The target is a metal-dependent hydrolase from Acidobacteriota.

Target sequence: MDQNSSDWTECETTKHQDHVIAHVLGATVLGWFIAGEAAHLLLDIGFLWTIYLDGEMNLLPQGVAISEMDANEITSADKTEVAFDAQLLLSEGREATGLKRFTAAPVECLITTVECFAANSNRRIVVNGEEAKIEVVTSLETAKVSVFTYPG

Starting binder: QRSDRFFRRFLYYLPYYIEYVEERGEGVPERIRRLIAIAQRLIKETDDPEIKKELSEALKRLKQIQ

Structure prediction before any mutation:
Amino acid sequence: MDQNSSDWTECETTKHQDHVIAHVLGATVLGWFIAGEAAHLLLDIGFLWTIYLDGEMNLLPQGVAISEMDANEITSADKTEVAFDAQLLLSEGREATGLKRFTAAPVECLITTVECFAANSNRRIVVNGEEAKIEVVTSLETAKVSVFTYPG
Amino acid sequence: QRSDRFFRRFLYYLPYYIEYVEERGEGVPERIRRLIAIAQRLIKETDDPEIKKELSEALKRLKQIQ
Repeated sequence: MDQNSSDWTECETTKHQDHVIAHVLGATVLGWFIAGEAAHLLLDIGFLWTIYLDGEMNLLPQGVAISEMDANEITSADKTEVAFDAQLLLSEGREATGLKRFTAAPVECLITTVECFAANSNRRIVVNGEEAKIEVVTSLETAKVSVFTYPG
Repeated sequence: QRSDRFFRRFLYYLPYYIEYVEERGEGVPERIRRLIAIAQRLIKETDDPEIKKELSEALKRLKQIQ
């Protein structure tokens, strides 16, 4: 993955993105799944932070967010597994085992701030934690969403 | 050393949350404690006196909503 070879520039956030980002500060990322051309980050505050292919965002209670996903985004069977995984992550934390659809966060990311970058139609959302960071990288051209983790 | 951008983004977003809690009269106590700890650490990590001043003011507001 060579997303760092692009000329990334910090992009302006919309009022809606600002509101979402402000409400994720101080939460810990428990894990994520990819569906519907979006990354869905589960936070220990019980909310699902969705980052779409174009960098747009939403923040909803996790049960509502998962239940409202439609067949275009996720099959009913996958939705059931995602809902079960979310409950495991909320009860056991990012060390939960036996997850079927979620990737448990491999690093402790207690969110301190968020930075948004663009390169052409690509977006890079940097979730800065105290001890680690998580990056969500989207490519509109390829319709791909990727999540990377880094120390520090 | 963290970049100036890091500190300025934290200072940009934090007031949105503080004002939300002030207006609603409710915040998540553990989350507020975490934000206080973050602000205290960031004050120690910056050499910029204006950033220190802004962080100190933010920290004071966080403690008031605690």

Every structure here is computed, and every gain, loss or unchanged result is a prediction rather than a measurement.

## Candidate 1: F6S/R41Y

F6S/R41Y is expected to hurt badly. In the incumbent, the best design so far, binder F6 rests against target T112, T113 and N128, while R41 forms a salt bridge with target E130. The candidate gives up both a large hydrophobic surface and a charge, and cannot be placed reliably. Either loss could be responsible.

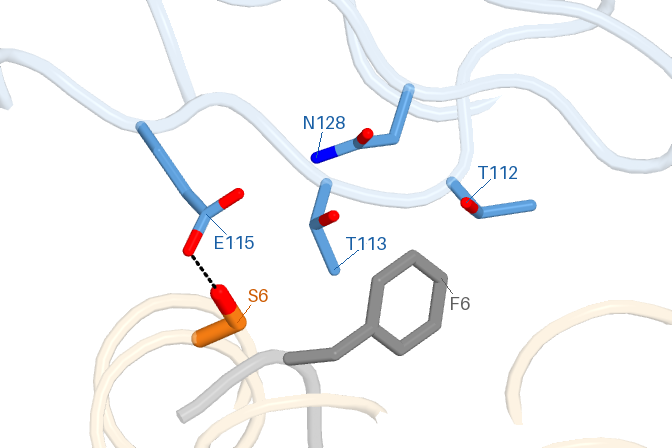
F6S beside target T112, T113, E115 and N128, with the old side chain in gray, the new one in orange and target residues in blue. In every panel, a dashed line is a polar contact in that particular model; the description keeps to bonds found in a majority of the models.

## Candidate 2: Y17S/R34H

This pair is also expected to hurt severely. Binder Y17 lies against target H23, and R34 reaches target D44 with its charge while hydrogen bonding to the G26 backbone. Both replacements are shorter, but without a trustworthy modelled complex their effects cannot be separated.

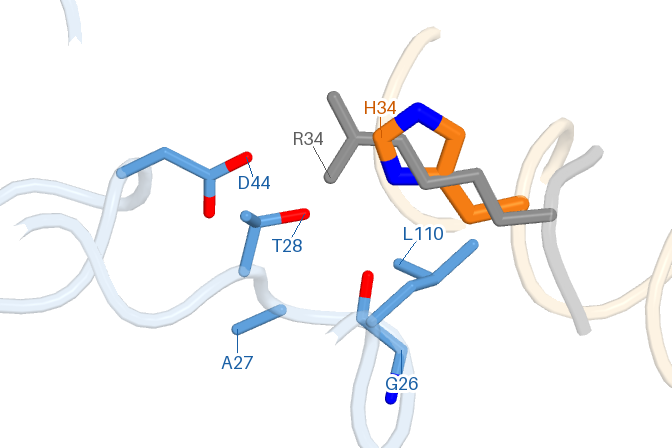
R34H near target G26, D44 and L110.

## Candidate 3: I38N

I38N alone is expected to hurt a great deal. The isoleucine, on the binder's second helix, nestles against target L110 and T112. Asparagine is similar in size but polar and probably suits that patch poorly; no clear binding arrangement emerges.

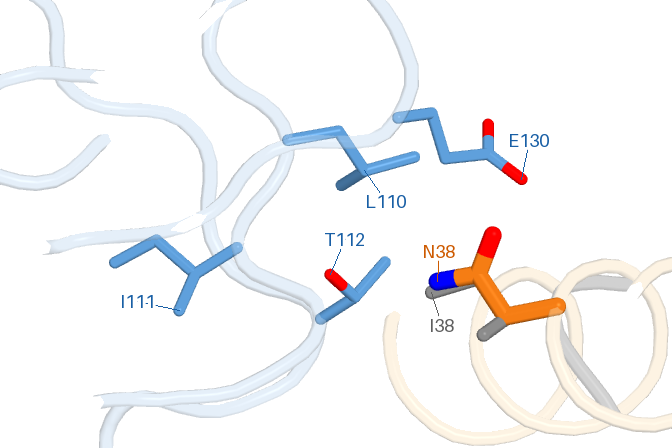
I38N, overlaid on the earlier design's pose, near target L110 and T112.

## Candidate 4: Y12L

Y12L is expected to hurt sharply. On the binder's first helix, Y12 both leans on target D18 and hydrogen bonds to it. Leucine offers no polar group to an aspartate, which may be why the binder's placement becomes uncertain.

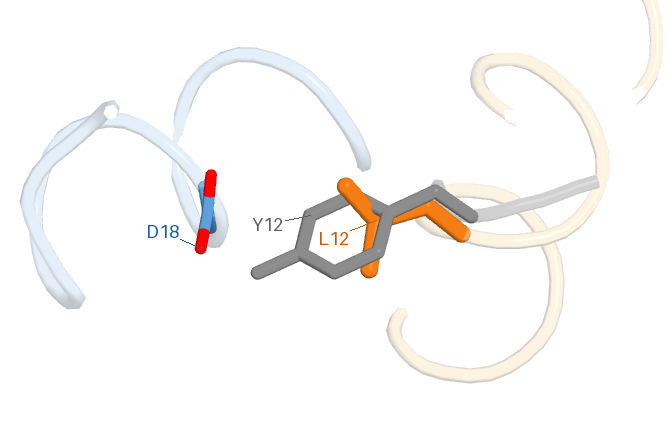
Y12L next to target D18.

## Candidate 5: Y16Q/R34P

Together, Y16Q/R34P is expected to hurt. Binder Y16 covers target D18 and A22, whereas glutamine only grazes them and H19. P34 touches target L110 but loses arginine's bonds to G26 and D44. Proline also tends to disrupt helices, so several explanations are plausible.

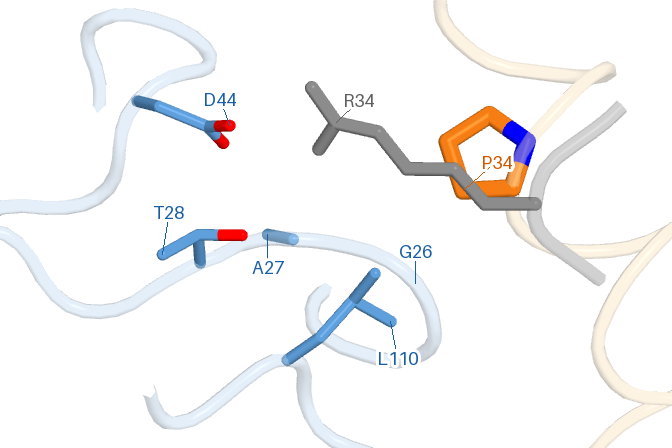
R34P near target G26, D44 and L110.

## Candidate 6: R2Y/L35F

The prediction for R2Y/L35F is that it hurts heavily. R2, in a binder loop, hydrogen bonds to the backbone of target E130, and L35 sits against target L25. The candidate finds no dependable position. Phenylalanine may crowd the leucine's space, though R2Y could contribute too.

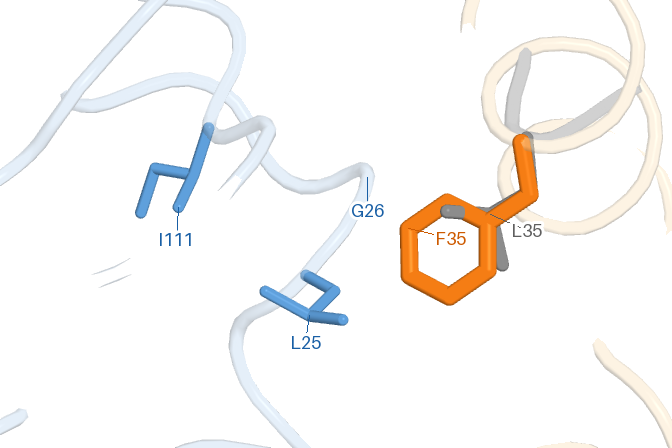
L35F, overlaid on the earlier design's pose, near target L25, G26 and I111.

## Candidate 7: L35Y/R41H

L35Y/R41H is expected to hurt considerably. Another ring replaces the leucine facing target L25, and the mostly neutral histidine is a poor partner for target E130. Again the complex is too uncertain to read. The result fits a size limit at binder position 35, but neither aromatic is tested alone.

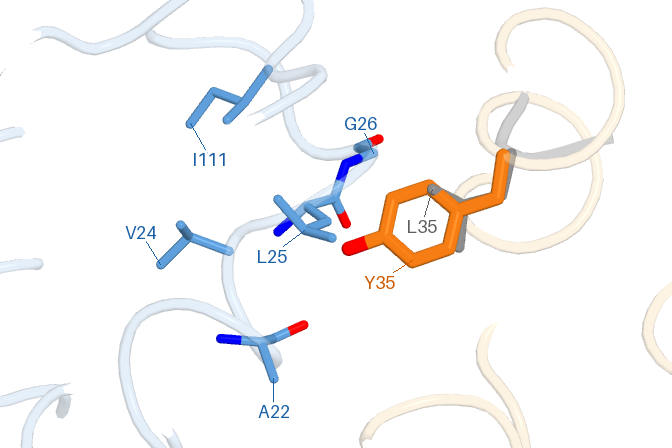
L35Y, overlaid on the earlier design's pose, near target A22, L25 and G26.

## Candidate 8: F10Q/Y20N

These substitutions are expected to hurt greatly. Binder F10 presses against target T112 and makes a backbone hydrogen bond with T113, while Y20 meets target H23. Trading both rings for amides probably removes too much contact surface, and the binder no longer docks convincingly.

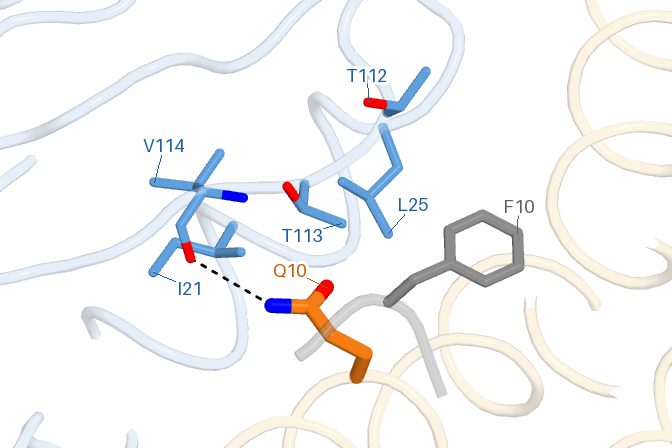
F10Q near target L25, T112 and T113.

## Candidate 9: V28N/R41K

V28N/R41K is expected to help and becomes the incumbent. Lysine keeps the positive charge at binder position 41, and the salt bridge moves from target E130 to E131. Position 28, in a binder loop, makes no lasting target contact with either residue. Elsewhere, binder R5 stops leaning on target E115. These shifts do not reveal which substitution provides the gain.

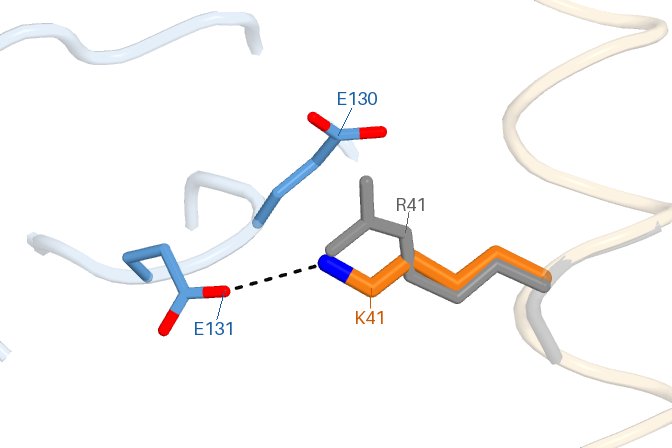
R41K beside target E130 and E131.

## Candidate 10: I38V

I38V is expected to hurt, although valine still touches target T112. Binder R5 gains contact with target E115 and F117, and R31 with target I45. However, F10 loses its backbone bond to target T113, and R31 loses its bond to target A22 and its close fit against H23. The smaller side chain may let the binder settle differently. Taken with I38N, this suggests that both size and hydrophobicity matter here.

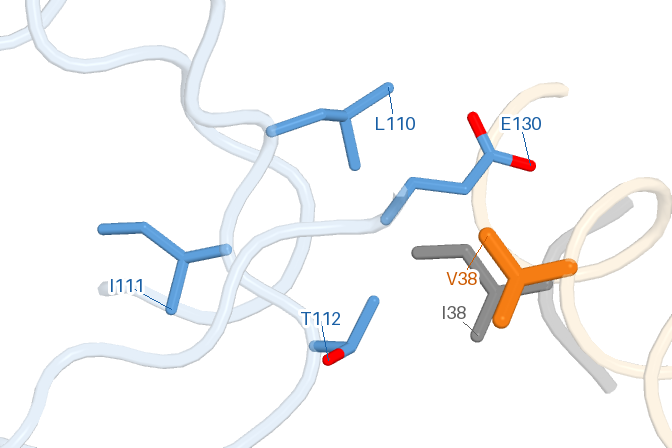
I38V near target L110 and T112.

## Candidate 11: R9V

On its own, R9V is expected to hurt drastically. Binder R9 forms a salt bridge with target E10 and lies along T113. Valine is short, uncharged and less comfortable in a helix, any of which could explain why no reliable complex appears.

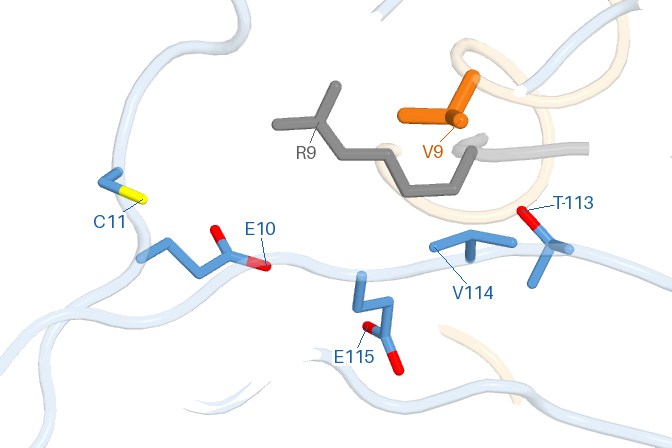
R9V near target E10, T113 and E115.

## Candidate 12: R31Q

R31Q is expected to help, so it joins the incumbent. Arginine hydrogen bonds to the target backbone at A22, H23 and L25. Glutamine keeps the H23 and L25 bonds, stays against G26 and adds contact with I45. Backbone groups need no charged partner, and the compact amide may simply fit better.

The rest of the binder adjusts too. F10 moves from target T112 to L25, R9 meets target E115, and Y16 hydrogen bonds to target K15. R2 lets go of target E130, and F6 of target N128.

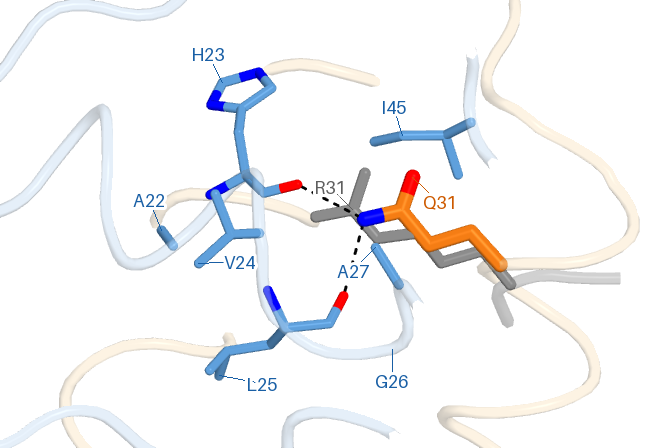
R31Q among target A22, H23, L25, G26 and I45.

## Candidate 13: R34N

R34N is expected to make little difference, and the incumbent stays. Asparagine keeps the hydrogen bond to the target's G26 backbone and the contact with L110, but drops the D44 salt bridge. Binder Y16 also loses its bond to target K15. The bridge therefore looks dispensable, and its loss alone is unlikely to explain candidates 2 and 5.

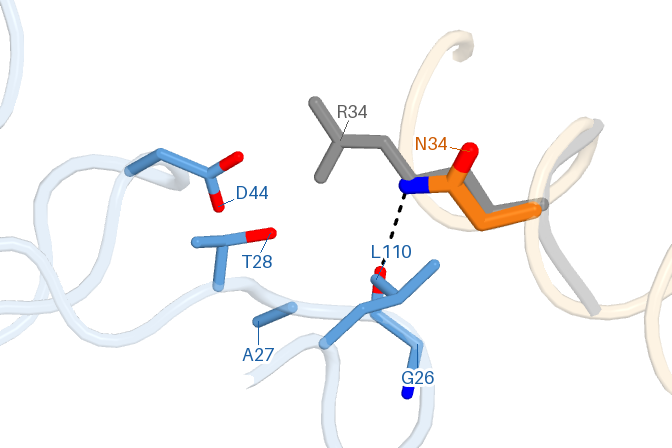
R34N near target G26, D44 and L110.

## Candidate 14: R9W

Tryptophan at binder position 9 is expected to hurt, so R9W is set aside. It still touches target E10, but a hydrogen bond replaces the salt bridge and the E115 contact disappears. Alongside R9V, this suggests that a neutral hydrogen bond only partly substitutes for positive charge.

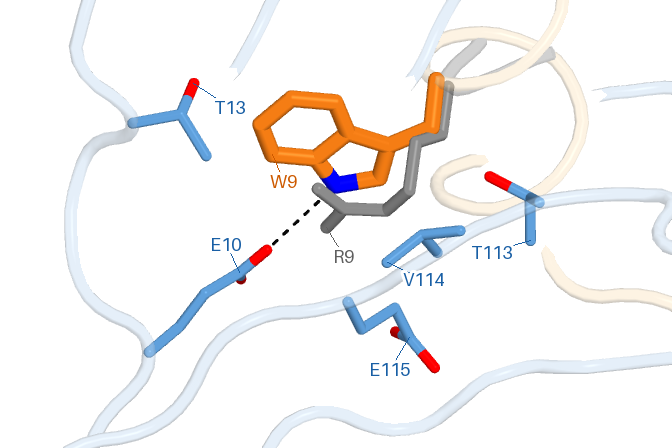
R9W near target E10, T113 and E115.

## Candidate 15: E30I

E30I is expected to have essentially no effect and is not kept. Neither residue at this position on the binder's second helix steadily touches the target. The bond between binder Y16 and target K15 vanishes again without an evident cost, so it probably matters little.

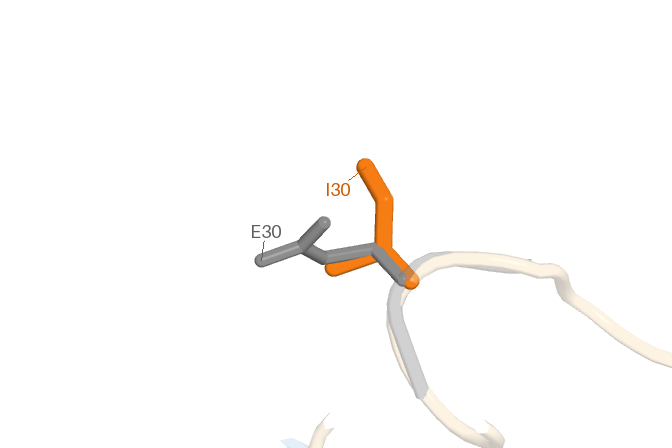
E30I, with no target residue close enough to be drawn.

## Candidate 16: R9K/Y13V

R9K/Y13V is expected to help and takes over as the incumbent. Binder K9 preserves the salt bridge to target E10 and lies against T113 instead of E115. V13 keeps the tyrosine's contacts with target I21 and A22, leaving D18 and picking up L25, while binder Y16 comes away from target A22. A compact hydrophobic residue plausibly suits that nonpolar patch, but neither substitution can be credited separately.

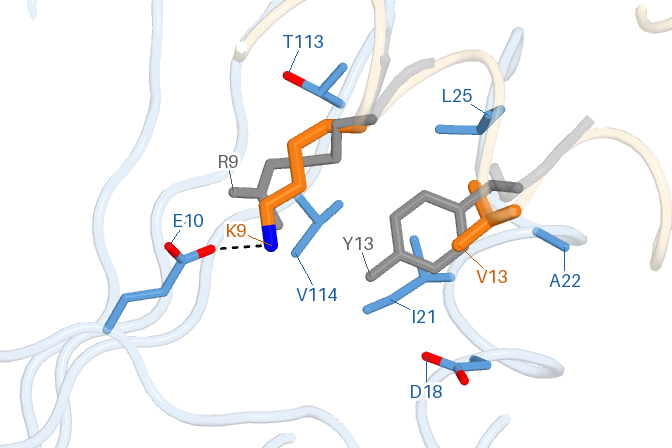
R9K/Y13V near target E10, D18, I21, A22, L25 and T113.

## What the target wants

The best design carries R9K/Y13V/V28N/R31Q/R41K. It is predicted to be far better than the start, with a confidently modelled interface.

Final binder: QRSDRFFRKFLYVLPYYIEYVEERGEGNPEQIRRLIAIAQKLIKETDDPEIKKELSEALKRLKQIQ

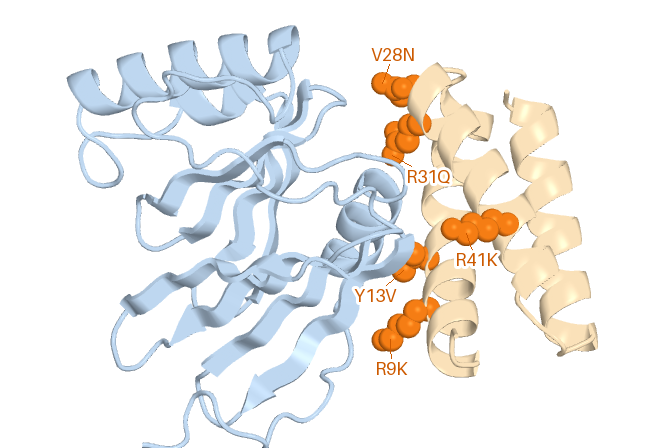
The whole final complex, with the target in pale blue, the binder in pale orange and side chains that differ from the start as orange spheres.

On the binder's first helix, the predictions favor a long, positive side chain at position 9 for target E10, with R5 bridging to target E10 and E115 nearby. They also favor tyrosine at 12, where it can hydrogen bond to target D18. Binder F6, F10 and V13 supply hydrophobic contact across target T112, T113, I21, A22 and L25, while Y16, Y17 and Y20 line the target helix from D18 to H23. The support for these last six comes from contacts and paired substitutions, so it is less certain.

On the second helix, the predictions favor glutamine at 31 for the target backbone at H23 and L25, and isoleucine at 38 against target T112. Position 34 accepts arginine or asparagine, both of which bond to target G26. Leucine at 35, facing target L25, looks safer than an aromatic. N28 and K41 arrive together, and only N28 shows a steady contact in the final model, with target I45.

The clearest things to avoid are losing the charge at binder position 9, putting leucine at 12, and making 38 smaller or polar. More tentatively, the predictions discourage proline at 34 and replacing the rings at 6, 10, 16, 17 or 20 with smaller polar residues.